The target is a TetR family transcriptional regulator from Streptococcus.

Target sequence: MTSRVYASKKVIADTFFKKLEKDNFNAITISEIVGEANLSRSTFYRYFKNKYSIVQFFIEDLLDAYLLAVDEREIEDFTSLLVIYFEFWKKNKYYLELFKRHNLLDFALDIERKKFLKVLPYSDLPWHHNSSENELFADLIVIGGVWNISLYWLENDFQLEPADLAEEIVKSLSSYKIFI

Starting nanobody, numbered sequentially along the chain: QVQLVESGGGLVQPGGSLRLSCVASGFTDDDDDDAYDGWFRQAPGKEREGLSRIAVRFPRFTSYSDSVKGRFTISRDNAKNTVYLQMNSLKPEDTAVYYCARAILDDNARPSKTYWGQGTQVTVSS

This is the structural model for those sequences.
């Protein structure tokens, strides 16, 4: 994606998410979005199909920030990936709360799963030996389980620090009795 | 129009080192977003063997086959769209034609298209 295309999409997405702070998802119109973004309806439809495609772009852009942070720290071990992941969502808890308010949490998981399935299976994690069906389902369990833990953590006011939460998860999973 | 070109092969003594390069050209930004680069080799009379791979985008996760882990290192220069294979502690068994490849993932995170280079000969002999 070119930097000019990205900038245009970003303006639309930021405008829409600002309106979500005050207004119901269904009540916000495309005309309101483009008018406030100082863009045309034709420019909108060049980039987006509908309001859900804006949400998809916004979530993918957030997840790219997480993946870039992972890359910049040059880490690949599971515990460190979890620490960065929980640090990321704690920093961005405002958007998790918006997703919850507008019934977008299931949509966010769908996007996260698709995004991480293009990355996680191609890492050198302890359960990745050959790209088999068993590795896929382990990755899906991790993606879904870690998301569910994040929502639980949000509902409990982020009581554990990211590093402590990551350690507890790794300790829990190291109890191989869960996987027999 | 898309092209992968390997270089850096040659003759080396056992215990020696070589660095292979693979320059990618003609790929779109959308292709690169969902792509992995890899190194493979094929010795005469043997099947093609996958050695290592690296993400074209971020995070630059890497993986290695057991036969080369600890001796070979894959890396990328994103500005040059070039993938490297640093080969250390070379053995006669490493003698083969070495190929780079780029796999493009589909929406189900599976390789939908794979592009191959022409190959470069590596010979490890006294």

All structures here are computer models, and every effect on binding is predicted from them rather than measured.

The first round makes the swap P59L in the nanobody's CDR2 loop, where the proline rests against the target's L67, V70, D71 and V119. The result is a large predicted loss, and the starting design remains the parent sequence. The variant cannot be placed reliably on the target. Leucine is chemically a fair match for this mostly greasy patch, so the trouble may be its extra bulk or the loss of proline's restraint on the loop.

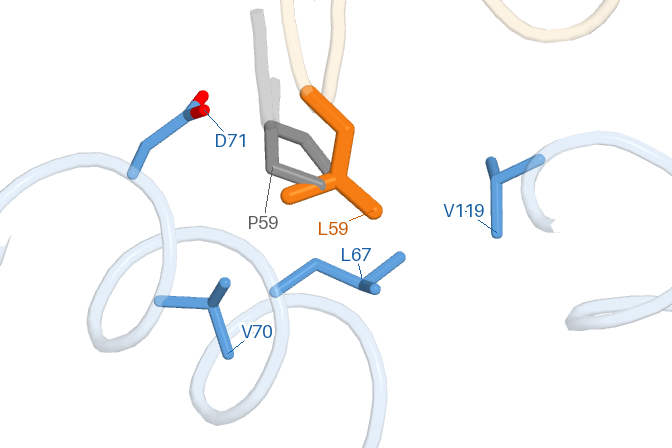
P59L beside the target's L67, V70, D71 and V119, with the old side chain in gray, the new one in orange and target residues in blue. Dashes in these pictures mark polar contacts in a single prediction; a bond that most other predictions lack is treated as absent in the text.

Next comes A109Q in CDR3. The alanine touches the target's L117 and K118, and its backbone makes a hydrogen bond to target Y122. This variant is predicted to bind much more weakly. Its contacts are uncertain, but a residue whose backbone lies so close to the target may have no room for a longer, polar side chain.

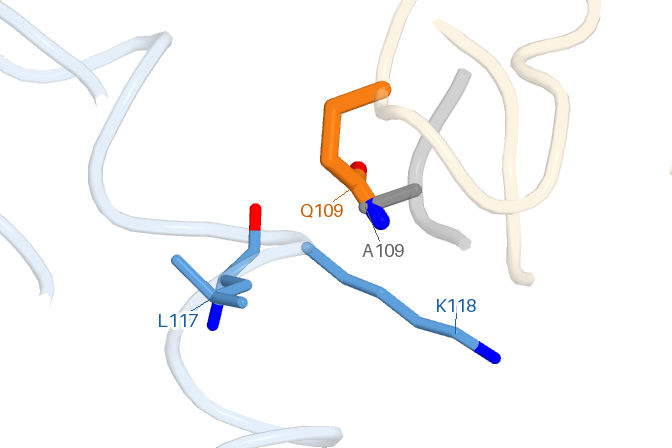
A109Q with target residues L117 and K118.

Back in CDR2, F58K replaces a ring that lies across the target's D64, L67, L68 and D71. The swap is expected to hurt badly, and no dependable binding geometry emerges. Although lysine could in principle pair with either aspartate, it probably makes a poor substitute for a broad nonpolar face over the two leucines.

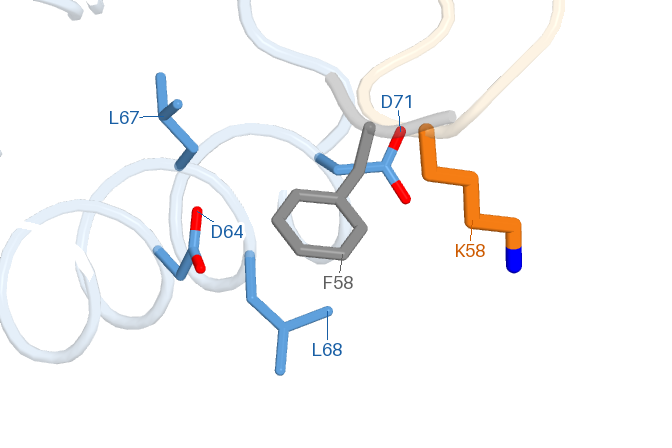
F58K against D64, L67, L68 and D71 of the target.

D106K reverses a charge in CDR3, at a residue that only grazes the target's K118. A large predicted loss follows, with the nanobody's placement left in doubt. So slight a contact does not explain the result, though a new positive charge may be unwelcome near this lysine-rich stretch of the target.

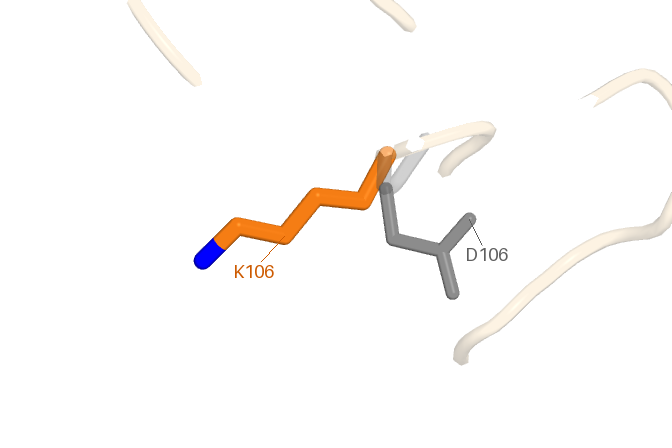
D106K, with no target residue close enough to be drawn.

In CDR1, D34 leans on the target's K118 and forms a salt bridge with it. Swapping it to give D34L is predicted to weaken binding. The modelled complex is too uncertain to show what the leucine does, but losing the charge pair is a plausible cause.

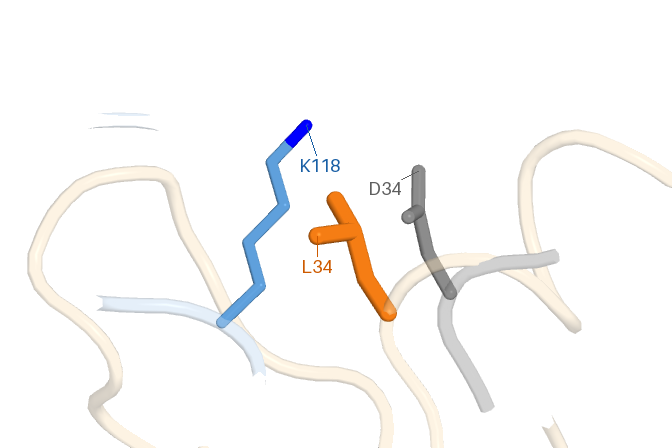
D34L next to the target's K118.

F61V shrinks a CDR2 side chain that reaches the target's V70, E76, L81, V119, Y122 and S123. The nanobody is predicted to bind far more weakly and has no well-defined position on the target. Valine keeps the nonpolar character but is probably too short to span the surfaces that the ring connects.

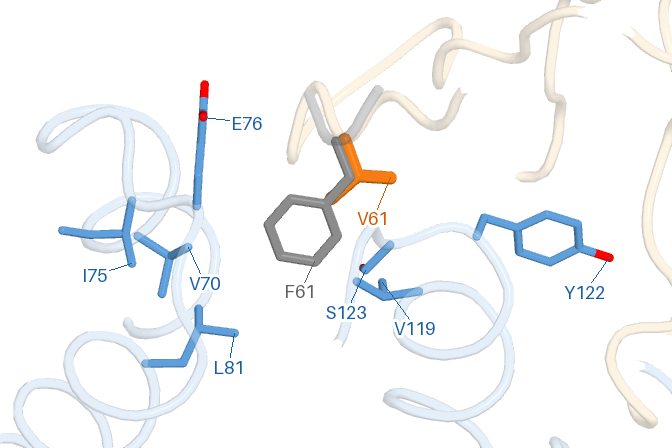
F61V among target residues V70, I75, E76, L81, V119, Y122 and S123.

One position earlier, R60Y replaces an arginine that holds the target's D71 through both a salt bridge and a backbone hydrogen bond. This is a large predicted loss, so the parent sequence is still the starting design. There is no trustworthy picture of the new contacts. Tyrosine lacks a positive charge, however, which likely matters beside this acidic part of the target.

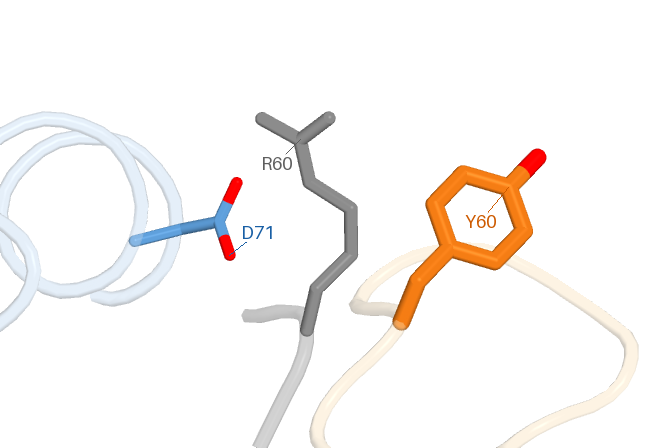
R60Y and the target's D71.

The next round tries Y36L in CDR1. The tyrosine donates a hydrogen bond to the backbone of target K118 and sits against target Y122. The swap brings a predicted gain and becomes part of the parent sequence.

Leucine keeps the Y122 contact and gives up the hydrogen bond, while the interface shifts around it. The nanobody's D30 now bonds to the backbone of target M1, and its R57 forms a salt bridge with target D64, though it also comes near the like charge of target K115. Meanwhile, P59 in CDR2 lifts away from the target's L67, V70 and V119. The smaller side chain may help by letting the nanobody settle differently, more than through any contact of its own.

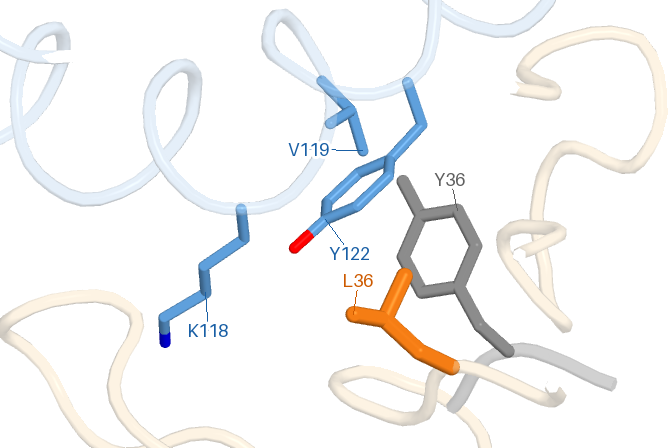
Y36L with K118, V119 and Y122 of the target.

On this new parent sequence, D29L alters a CDR1 residue that just brushes the target's first residue, M1. It is expected to hurt a great deal. The variant has no reliable bound arrangement, and the faint original contact offers little explanation.

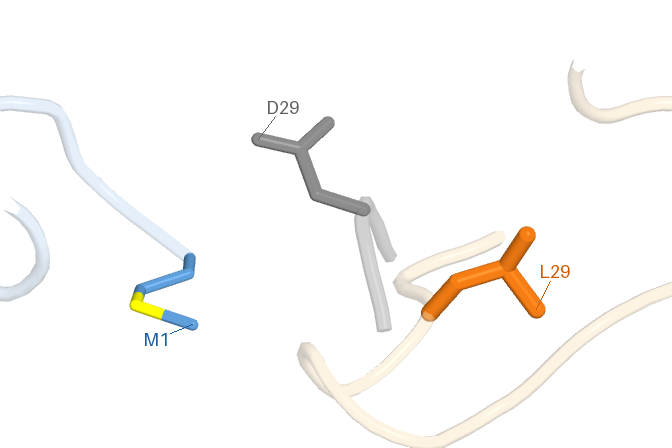
D29L near the target's M1, with the variant laid onto the earlier design's pose.

D29I puts a differently branched nonpolar side chain at the same spot beside target M1. Again the predicted loss is large and the placement unclear, so the aspartate stays. Together, these two rounds suggest that the position needs a polar residue, perhaps to face water or to support the shape of CDR1.

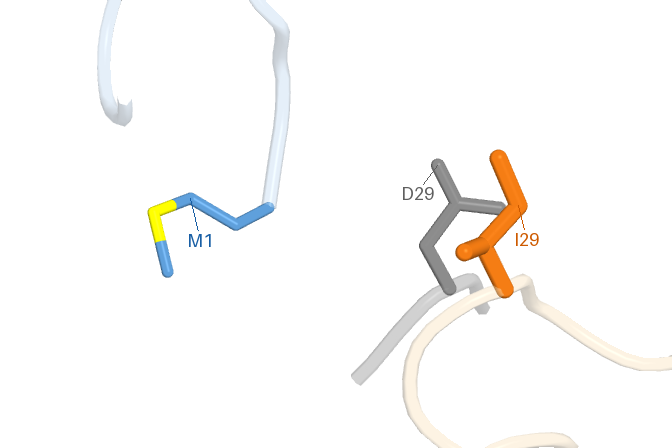
D29I beside M1 of the target.

A55I enlarges a CDR2 residue that scarcely reaches the target's V119. This variant is predicted to bind more tightly, and the swap is carried forward alongside Y36L. The isoleucine presses against both V119 and Y122 on the target. It likely fills space that alanine left open, shielding more nonpolar surface from water.

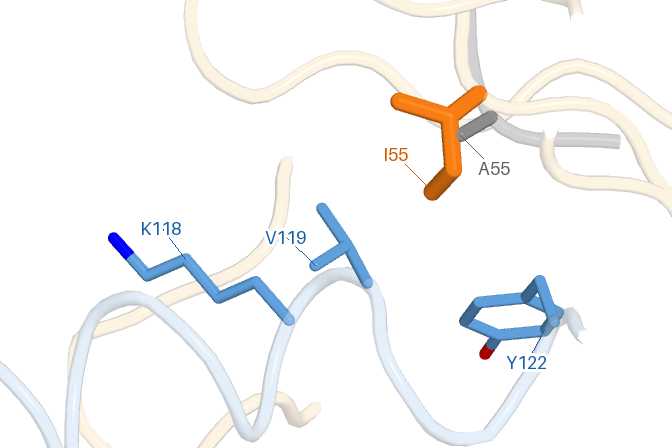
A55I facing the target's K118, V119 and Y122.

Also in CDR2, T62V exchanges a hydroxyl for a methyl group, at a residue whose backbone hydrogen bonds to the backbone of target Y122. The outcome is a predicted loss, and threonine is retained. Valine only skims the target's E76, Y122, S123 and D124, and the backbone bond is gone. The nanobody's R60 also stops resting on target E74, as does its S63 on target Y122. Since valine has the same backbone atoms, the threonine hydroxyl may be helping to hold this segment in position.

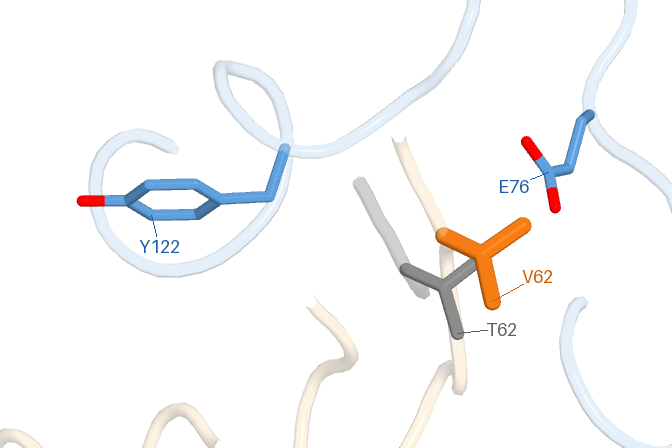
T62V with target residues E76 and Y122.

I55L returns to the isoleucine that sits against the target's V119 and Y122. Predicted binding is essentially unchanged, and the parent sequence keeps I55. Leucine touches the same pair, which suggests that nonpolar bulk matters more here than where the side chain branches.

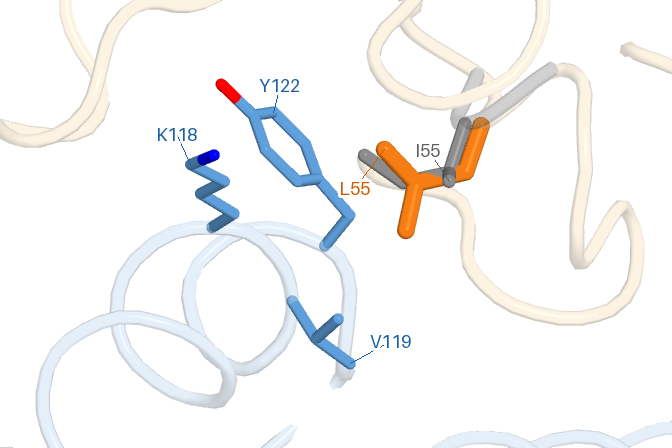
I55L alongside K118, V119 and Y122 of the target.

F58Y adds a hydroxyl to the CDR2 ring that now covers the target's L67, L68 and D71. The swap is expected to help, and it joins the parent sequence. Tyrosine preserves those contacts, reaches target V119 and makes hydrogen bonds to target D64 and K115. Elsewhere, the nanobody's R57 is no longer close to the like charge of K115, and its F61 loses a contact with target L67.

Read alongside F58K, this suggests a site that wants a ring over its nonpolar center and rewards a polar tip that can reach the charged rim.

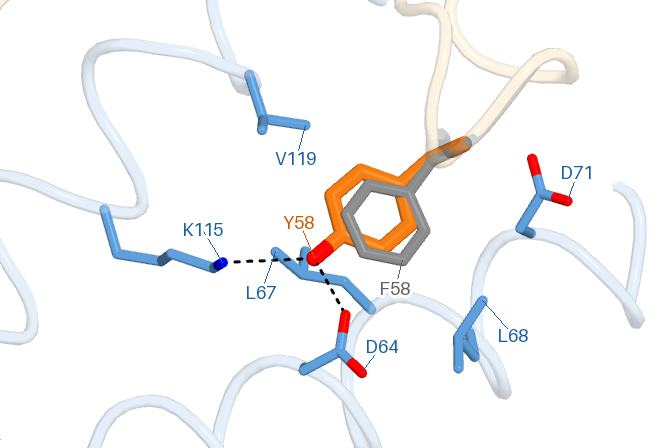
F58Y amid the target's D64, L67, L68, D71, K115 and V119.

F61Y makes the same chemical change to the CDR2 ring lodged against the target's V70, V119, Y122 and S123. Here the nanobody is predicted to bind much more weakly, so phenylalanine stays. The tyrosine loses V70 while keeping the others. The salt bridge from framework K69 to target D124 also disappears, although the nanobody's I55 picks up contact with target V119. The hydroxyl probably fits poorly in this greasy recess and nudges the ring aside. With valine also disfavored, the site looks selective for both size and polarity.

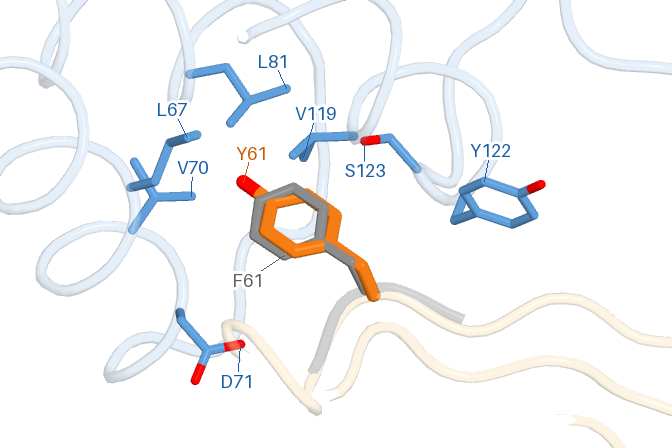
F61Y surrounded by target residues L67, V70, D71, L81, V119, Y122 and S123.

R53W puts a large aromatic group in place of a CDR2 arginine that lies against target Y122. The prediction is about level, and the swap is not kept. Tryptophan also contacts Y122, while a hydrogen bond between framework D66 and target N130 drops out. A positive charge does not appear essential at this position.

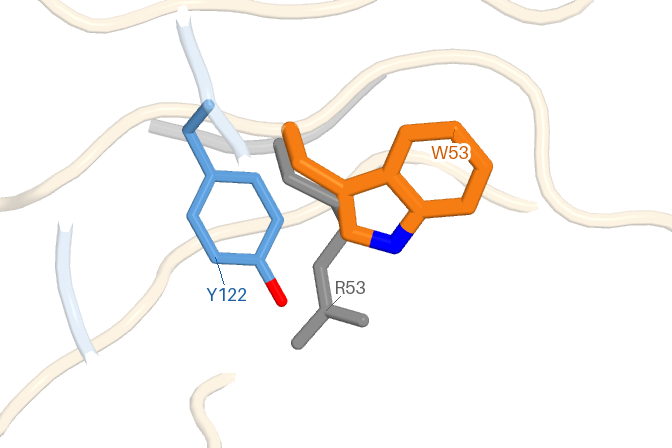
R53W next to the target's Y122.

D29N removes the charge from the CDR1 aspartate, which by now rests on target M1. It is expected neither to help nor to hurt, and D29 remains. Asparagine keeps that contact and adds a hydrogen bond to the M1 backbone, and the nanobody's D34 settles against target K118. Compared with leucine and isoleucine, which were tried on an earlier parent sequence, this points to a need for a small polar side chain more than for a negative charge.

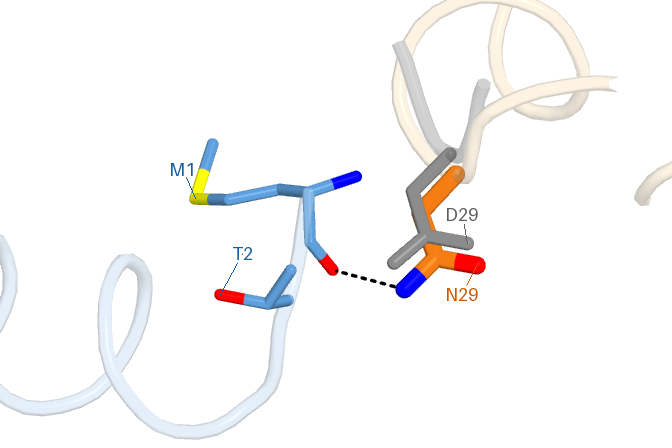
D29N with M1 and T2 of the target.

R53K keeps the positive charge of the CDR2 arginine beside target Y122 but shortens its reach. There is no real predicted change, so arginine stays. Lysine still lies against Y122, and the bond from framework D66 to target N130 is again lost without evident cost. Arginine, tryptophan and lysine may all simply offer enough surface to meet the tyrosine ring.

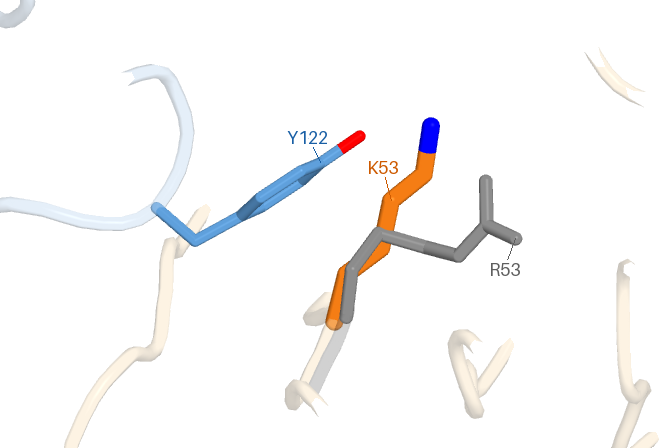
R53K against Y122 of the target.

The best design overall carries Y36L, A55I and F58Y. It is predicted to bind far more tightly than the starting nanobody, and its interface is modelled with confidence.

Final sequence: QVQLVESGGGLVQPGGSLRLSCVASGFTDDDDDDALDGWFRQAPGKEREGLSRIIVRYPRFTSYSDSVKGRFTISRDNAKNTVYLQMNSLKPEDTAVYYCARAILDDNARPSKTYWGQGTQVTVSS

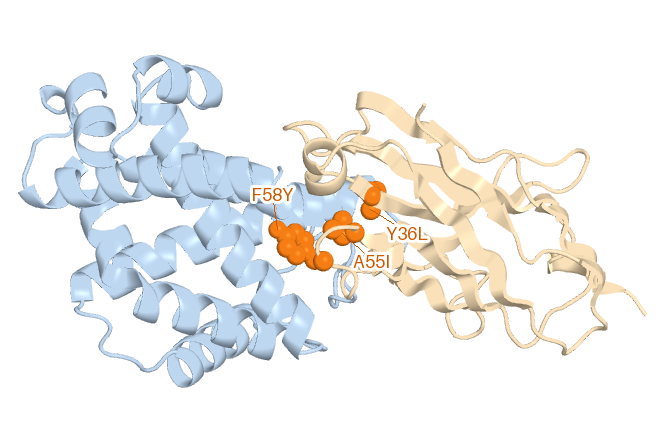
The whole final complex, with the target in pale blue, the nanobody in pale orange and the side chains changed by Y36L, A55I and F58Y as orange spheres.

The predictions favor a binder that covers the target's nonpolar surface around L67, L68, V70, V119 and Y122 with closely fitted side chains, mostly from CDR2. On the nanobody, position 58 does best with tyrosine, which combines a ring with hydrogen bonds at the edge of the patch, while position 61 prefers plain phenylalanine. Position 55 suits a larger aliphatic residue, either isoleucine or leucine, and position 36 does better with leucine than with tyrosine. Threonine at 62 appears to support a backbone bond to target Y122. Position 53 is more forgiving, accepting arginine, lysine or tryptophan.

Around that core, the models favor complementary charges. The nanobody's R57, R60 and K69 pair with the target's D64, E74 and D124, and its D34 and D107 pair with target K118, although among these only R60 and D34 were tested by swaps. Position 29 is best kept small and polar, as aspartate or asparagine.

The changes predicted to hurt are lysine at 58 or 106, valine or tyrosine at 61, valine at 62, greasy side chains at 29 or 34, and tyrosine in place of R60. Leucine at 59 and glutamine at 109 are also best avoided, judging from the starting design. Each site has to be read on its own, since the same added hydroxyl is a predicted gain at 58 and a large predicted loss at 61.